A site that mixes aromatic and aliphatic side chains with charged groups and exposed backbone poses a double problem: a binder must cover the greasy surface while giving nearby polar atoms suitable partners. Here the target is an antitoxin Xre/MbcA/ParS-like toxin-binding domain-containing protein from Emticicia.

Target sequence: MQAYEGISAKKMQELMVATHQEKNFFADILHISPKTLDRYIKEDKKFNPTESEKMLKLEQVYEWGKEVFGDVDTFNRWIIKPAYGLGDRIPKILMQTHGGLTLVEDELIRIAYGALA

Starting minibinder, 68 residues: MTDEERLQRIAKIIAKLFLKGQKLGLVKYEDLQKPGFGRENYAKNYDLSDEEYDRVMEIAREIVAKNQ

Folding the sequences together gives this model.
């Protein structure tokens, strides 16, 4: 699904299940309150292009995280600790911006293949 | 999960990623054989001691070798 067309509330709920992350995690990434997120889901609202792009990037980040660490729970433990290749920044905090999501994705790719450089 | 089971799991991930990188033309088999291959990358990101890194790489090299 392309970000410009907007992701659905159903897709958001699927991401919550797939990532093992609670609604507050997504609210923080989208820069909205958990109550606003609840309302969007209840109303089956399509997320705007910026919100949708972040969620699609988050999905890509999780695909890499599962590849590098073997499962979602191990990846989730990694994102809450200072990351060596990110200058000891905490990935979960970085992931609240689109640029930070890109930095985390790039780090996962470096972990997977960086020993190749 | 035991420490050995943990190291085996990590080694399988590293081997899988290396084989994928090899298929994509990003790495050569000879790179894996170099002493210290990926030491800081793997030790830091998988929380491995020096001894655990050595064990992990021993296992990963064996898996990759079997798949050449």
């Amino acid at each position: 699904m392309q970000a410009y067309e907007g992701i659905s509330a159903k897709k958001m709920q699927e991401l919550m299940v797939a990532t093992h992350q609670e609604k507050n995690f997504f609210a923080d990434i989208l820069h909205i309150s958990p109550k606003t997120l609840d309302r969007y889901i209840k109303e089956d609202k399509k997320f705007n292009p910026t919100e949708s792009e972040k969620m699609l990037k988050l999905e890509q980040v999780y695909e890499w995280g599962k590849e590098v660490f073997g499962d979602v729970d191990t990846f989730n433990r990694w994102i809450i600790k200072p990351a060596y290749g990110l200058g000891d920044r905490i990935p979960k905090i970085l992931m609240q911006t689109h640029g930070g999501l890109t930095l985390v994705e790039d780090e996962l790719i470096r972990i997977a293949y960086g020993a190749l450089a | 999960m035991t420490d050995e089971e943990r190291l085996q799991r990590i080694a399988k991930i590293i081997a899988k990623l290396f084989l994928k990188g090899q298929k994509l033309g990003l790495v050569k088999y000879e790179d894996l054989q170099k002493p210290g291959f990926g030491r800081e990358n793997y030790a830091k990101n998988y929380d491995l001691s020096d001894e655990e890194y050595d064990r992990v790489m021993e296992i990963a090299r064996e898996i990759v070798a079997k798949n050449q």

All structures are computer models, and the effects on binding are predicted from them rather than measured. Each candidate carries binder mutations and is compared with the parent sequence, the best design up to that point.

## Candidate 1

Problem: What does R9Q/N45W, in binder helices 1 and 3, do?

Solution: The candidate is expected to be a much weaker binder. In the parent sequence, R9 only grazes target D71, while N45 hydrogen-bonds to target W78 and rests against target I111. The variant has no reliable bound model. Tryptophan may be too bulky, though the two mutations are not separated.

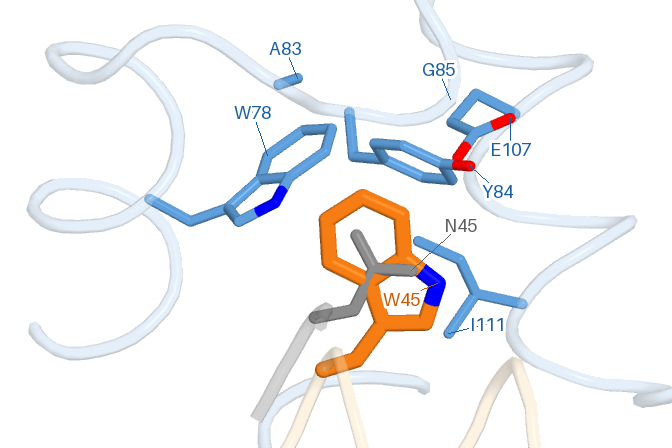
N45W near target W78, Y84 and I111, with the old side chain gray, the new one orange and target residues blue. Throughout, dashed lines are the polar contacts of just the one model drawn; some don't hold up in repeat predictions, and the text doesn't count them.

## Candidate 2

Problem: How does I13A, in helix 1, fare?

Solution: A much weaker binder is expected. I13 lies against target F69, and with alanine the binder cannot be placed with confidence. A lone methyl group probably cannot reach far enough to keep that hydrophobic contact.

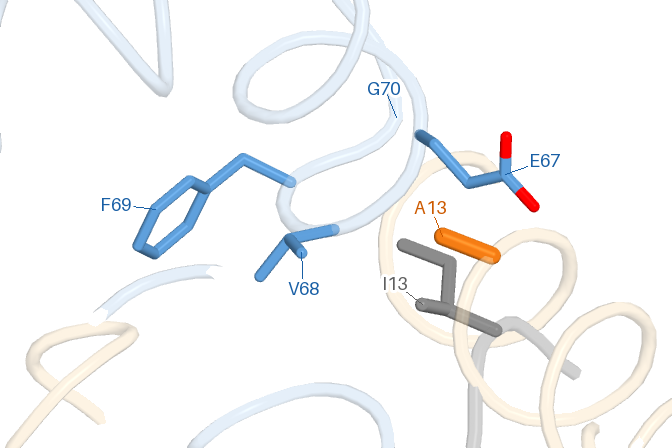
I13A beside target V68 and F69.

## Candidate 3

Problem: What happens with I13Y at the same position?

Solution: This too is expected to be a much weaker binder. The isoleucine contact with target F69 gives way to an uncertain binding mode. Together with the alanine result, this suggests a space suited to a medium-sized aliphatic side chain.

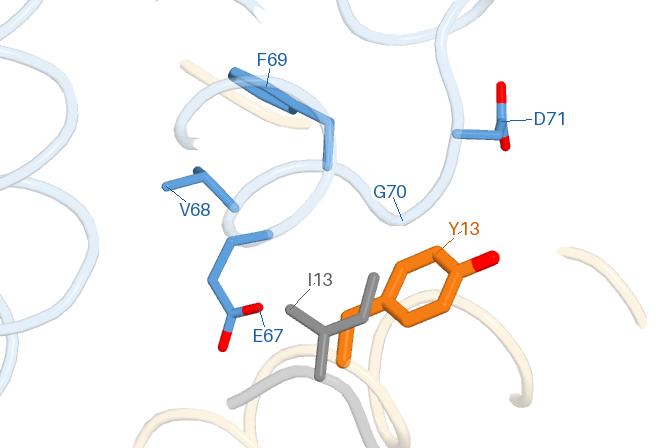
I13Y near target V68, F69 and D71.

## Candidate 4

Problem: What follows from V27F/Y46R, in a loop and helix 3?

Solution: The pair is expected to make a far weaker binder. V27 touches target L116, while Y46 leans on target F69 and hydrogen-bonds to the backbone of target V68. No dependable complex emerges afterward. Arginine may put charge against a greasy patch, but the larger loop residue could also interfere.

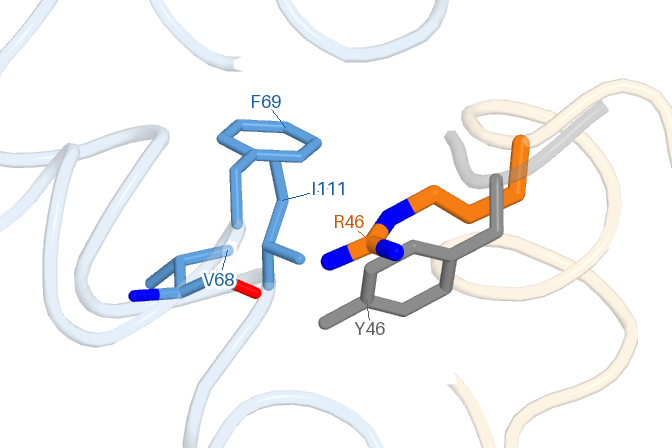
Y46R near target V68, F69 and I111, with the variant overlaid on the parent's pose.

## Candidate 5

Problem: How does N45H alone affect the design?

Solution: It is expected to be a much weaker binder. Asparagine meets target W78 and I111, whereas histidine leaves the binder's placement unresolved. Histidine can also form hydrogen bonds, so the size or shape of its ring is the likelier difficulty.

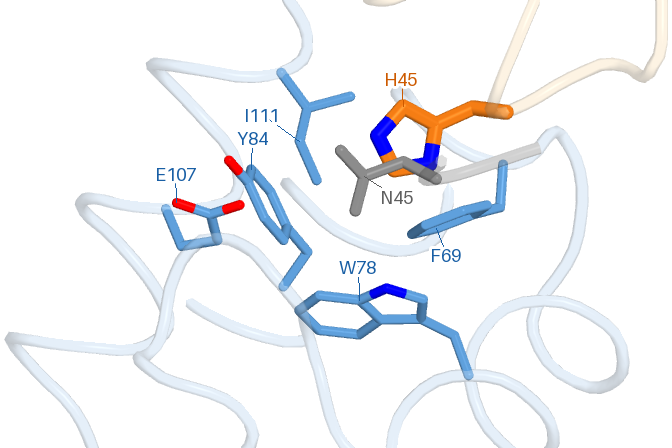
N45H among target F69, W78 and I111.

## Candidate 6

Problem: What comes of F18S/F37I, in helix 1 and a loop?

Solution: The expectation is a weaker binder. F18 has no consistent partner, but S18 touches target L116, and position 37 moves from target A115 to target R110. The binder shifts, bringing N45 against target W78. It loses the I13 contact with target F69 and two hydrogen bonds, from E40 to target Y84 and from N41 to the backbone of target I111. Those losses plausibly outweigh the gains.

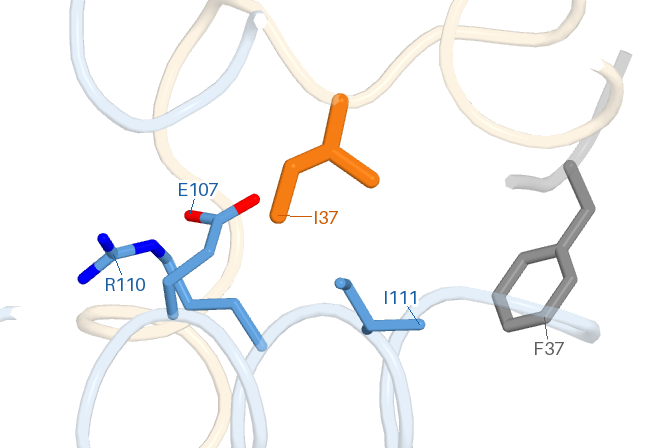
F37I near target E107, R110 and I111, with the old binder overlaid on the new pose.

## Candidate 7

Problem: How does K20L/N45Q, in helices 1 and 3, compare?

Solution: This candidate is expected to be a far weaker binder. Leucine cannot keep the K20 salt bridge to target E67, and glutamine lengthens the side chain that meets target W78 and I111. With no trustworthy model of the complex, either change could be responsible.

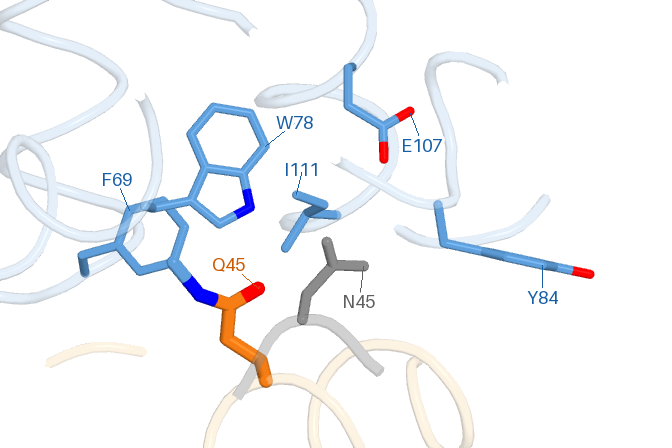
N45Q near target W78, Y84 and I111.

## Candidate 8

Problem: What is the effect of N41F/N45F, both in helix 3?

Solution: A much weaker binder is predicted. N41 hydrogen-bonds to the backbone of target I111, and N45 to target W78. Phenylalanine can make neither bond, and the variant finds no convincing fit. Crowding at position 45 would agree with the histidine result, while the role of F41 remains open.

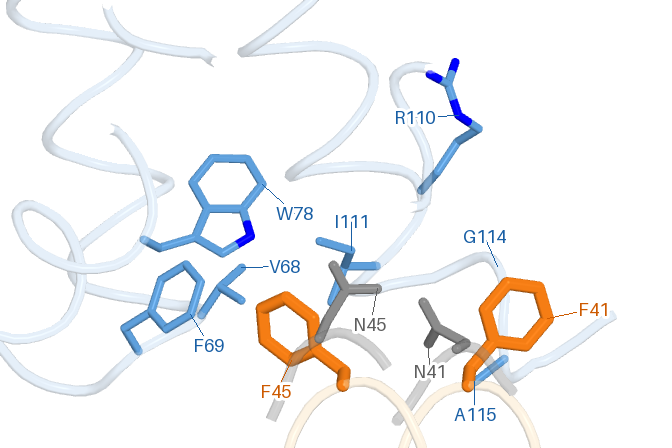
N41F/N45F near target F69, W78, R110 and I111.

## Candidate 9

Problem: What does L17F/N41Y, in helices 1 and 3, bring?

Solution: The design is expected to be a much stronger binder and becomes the parent sequence. L17 touches target E67 and A112, and F17 keeps both while reaching target W64, V68 and Y113. Y41 trades a backbone hydrogen bond for packing against target R110 and I111.

I13 also gains target V68, and Y46 gains target I111, although L26 loses its packing with target Y113 and N45 its bond to target W78. Broader burial of nonpolar surface probably explains the gain, which belongs to the two mutations jointly.

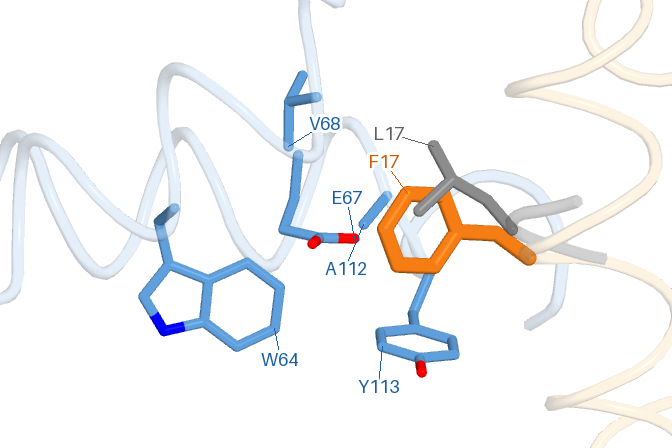
L17F among target W64, E67, V68, A112 and Y113.

## Candidate 10

Problem: How does K28S/N45T, in a loop and helix 3, fare?

Solution: It is expected to be a weaker binder. Position 28 has no lasting target contact before or after. T45 keeps the contact with target I111 and adds target F69, so lost contacts do not explain the result. Threonine's branch close to the backbone may fit poorly here.

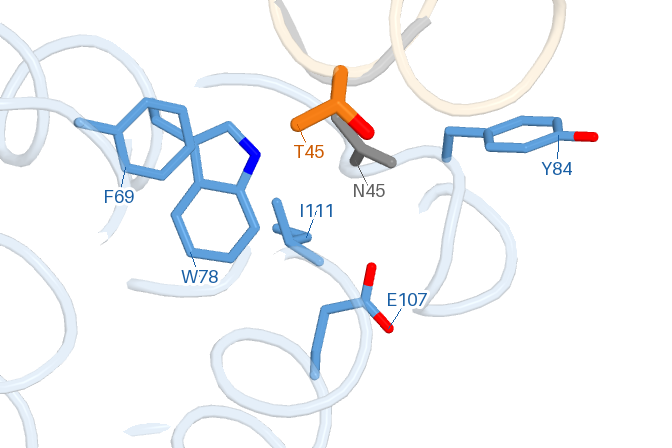
N45T near target F69, W78 and I111.

## Candidate 11

Problem: What happens with E40Y, in helix 3?

Solution: Binding is expected to be about as strong as before, and the parent sequence stays. Glutamate brushes target Y84, while tyrosine settles against it. The added aromatic contact apparently offers little net benefit.

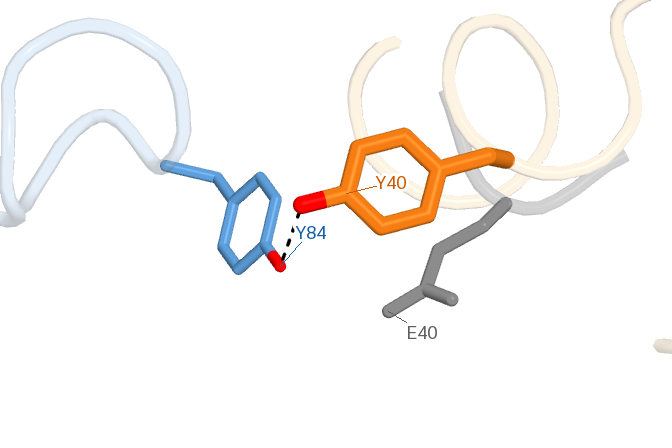
E40Y beside target Y84.

## Candidate 12

Problem: What results from L26M/Y46L, in a loop and helix 3?

Solution: The result is expected to be a much weaker binder. M26 firms up a faint contact with target Y113. L46 still touches target F69 but loses target I111 and the hydrogen bond to the backbone of target V68. Elsewhere, I13 leaves target F69, and R9 gains a bond to the backbone of target G70. Losing tyrosine's reach and hydroxyl seems the likelier cause, though it is not tested alone.

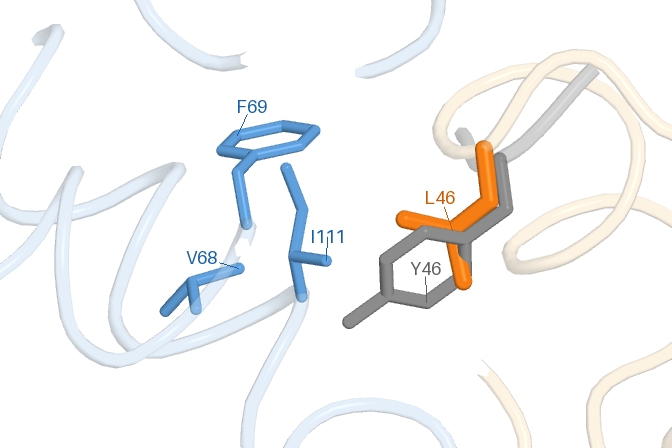
Y46L near target V68, F69 and I111.

## Candidate 13

Problem: How does N45S, in helix 3, compare?

Solution: Serine is expected to give a stronger binder, and it is carried forward. Both residues touch target I111, but nearby binder Y41 now also packs against target E107. The smaller, unbranched side chain may let the helix settle more closely.

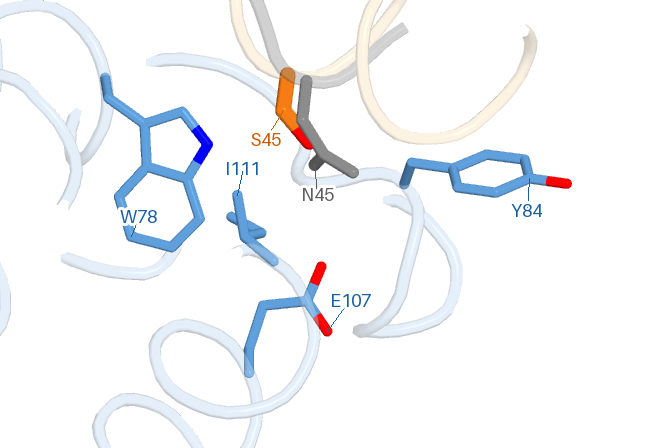
N45S near target Y84, E107 and I111.

## Candidate 14

Problem: What does Y41N/S45I, both in helix 3, do?

Solution: A far weaker binder is expected. In the parent sequence, Y41 contacts target Y84, E107, R110 and I111, hydrogen-bonding to the two charged residues, whereas N41 merely skims target A115. I45 adds target F69 to its contact with target I111, but F17 loses target V68 and Y46 loses target I111. Both the missing ring and the branched residue at 45 may contribute.

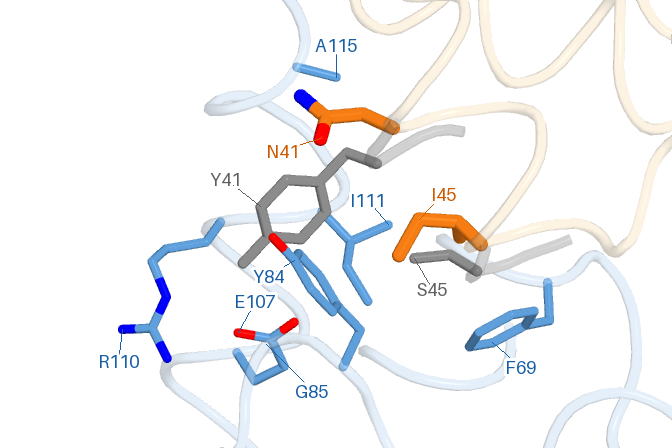
Y41N/S45I among target F69, Y84, E107, R110 and I111.

## Candidate 15

Problem: What is the effect of F17K, in helix 1?

Solution: With lysine, the design is expected to be a much weaker binder. F17 nestles among target W64, E67, V68, A112 and Y113, and the variant has no reliable bound arrangement. Although lysine could in principle pair with the glutamate, this mostly nonpolar pocket appears to prefer a hydrophobic group.

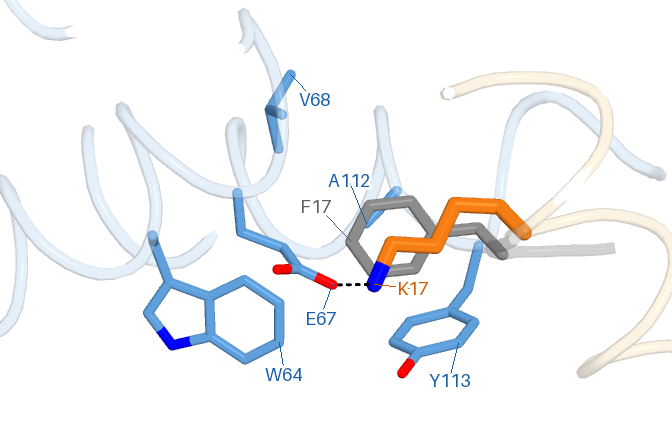
F17K among target W64, E67, V68, A112 and Y113.

## Candidate 16

Problem: What comes of G21A/G38S, in helix 1 and a loop?

Solution: This pair is expected to make a stronger binder, and both mutations join the parent sequence. A21 turns a glancing contact with target Y113 into packing. Where G38 hardly reaches target A115, S38 lies against target G114 and hydrogen-bonds to its backbone. Y42 also gains that glycine, while F17, F18 and K20 lose contacts with target V68, L116 and Y113, respectively. Small side chains may fill gaps and reduce flexibility, though their separate contributions are unknown.

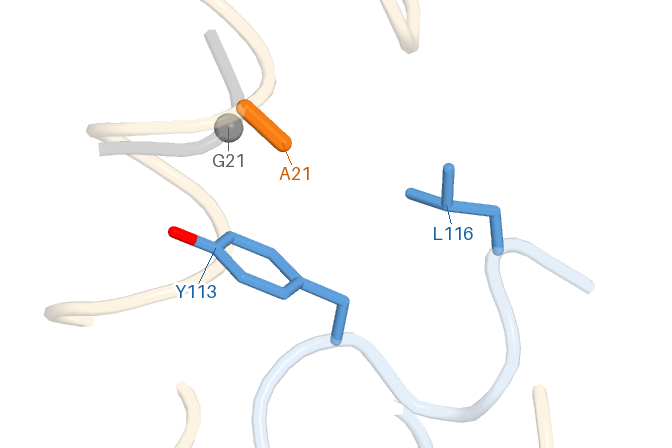
G21A beside target Y113 and L116.

## Candidate 17

Problem: How does L26V/Y41F, in a loop and helix 3, fare?

Solution: It is expected to be a much weaker binder. V26 gives up a marginal contact with target L116. F41 retains most of tyrosine's packing but loses target E107 altogether, along with the hydrogen bond to target R110. S38 slips from target G114 to A115, Y42 also leaves that glycine, and F18 regains target L116. The missing hydroxyl is the probable cause, although L26V may contribute.

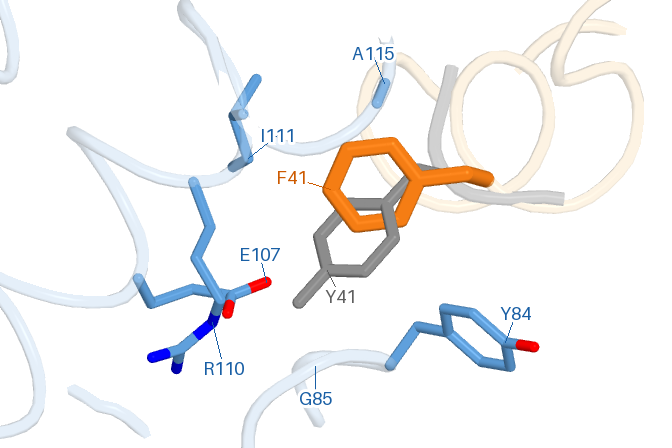
Y41F near target Y84, E107, R110 and I111.

## What the target favors

The best design overall is candidate 16, which carries L17F/G21A/G38S/N41Y/N45S and is expected to be a much stronger binder than the starting design.

Final sequence: MTDEERLQRIAKIIAKFFLKAQKLGLVKYEDLQKPGFSREYYAKSYDLSDEEYDRVMEIAREIVAKNQ

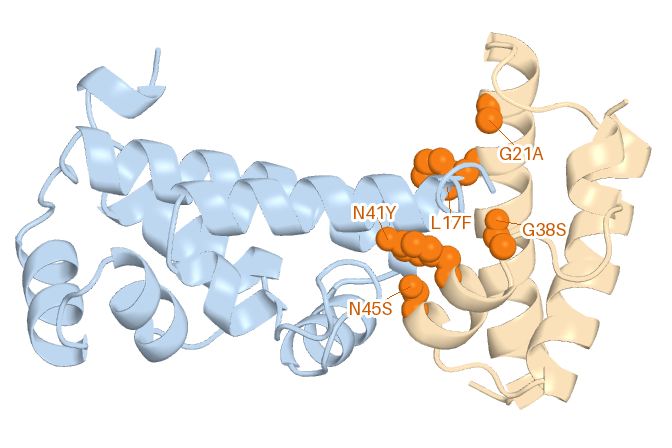
The final complex, with the target pale blue, the binder pale orange and side chains that differ from the start as orange spheres.

On binder helix 1, the predictions favor a medium-sized aliphatic residue at 13 against target V68 and F69, and phenylalanine at 17 among target W64, A112 and Y113. Alongside them, binder R9 and K16 form modelled salt bridges with target D71 and E67.

On helix 3, they favor tyrosines that combine packing with hydrogen bonding: Y41 toward target E107 and R110, and Y46 toward target F69, I111 and the V68 backbone. Small residues complete the fit, with serine at 45 and, as a pair, alanine at 21 and serine at 38.

The predictions argue against bulky or branched residues at 45, a very small or large residue at 13, lysine at 17, and replacing the tyrosine at 41 or 46.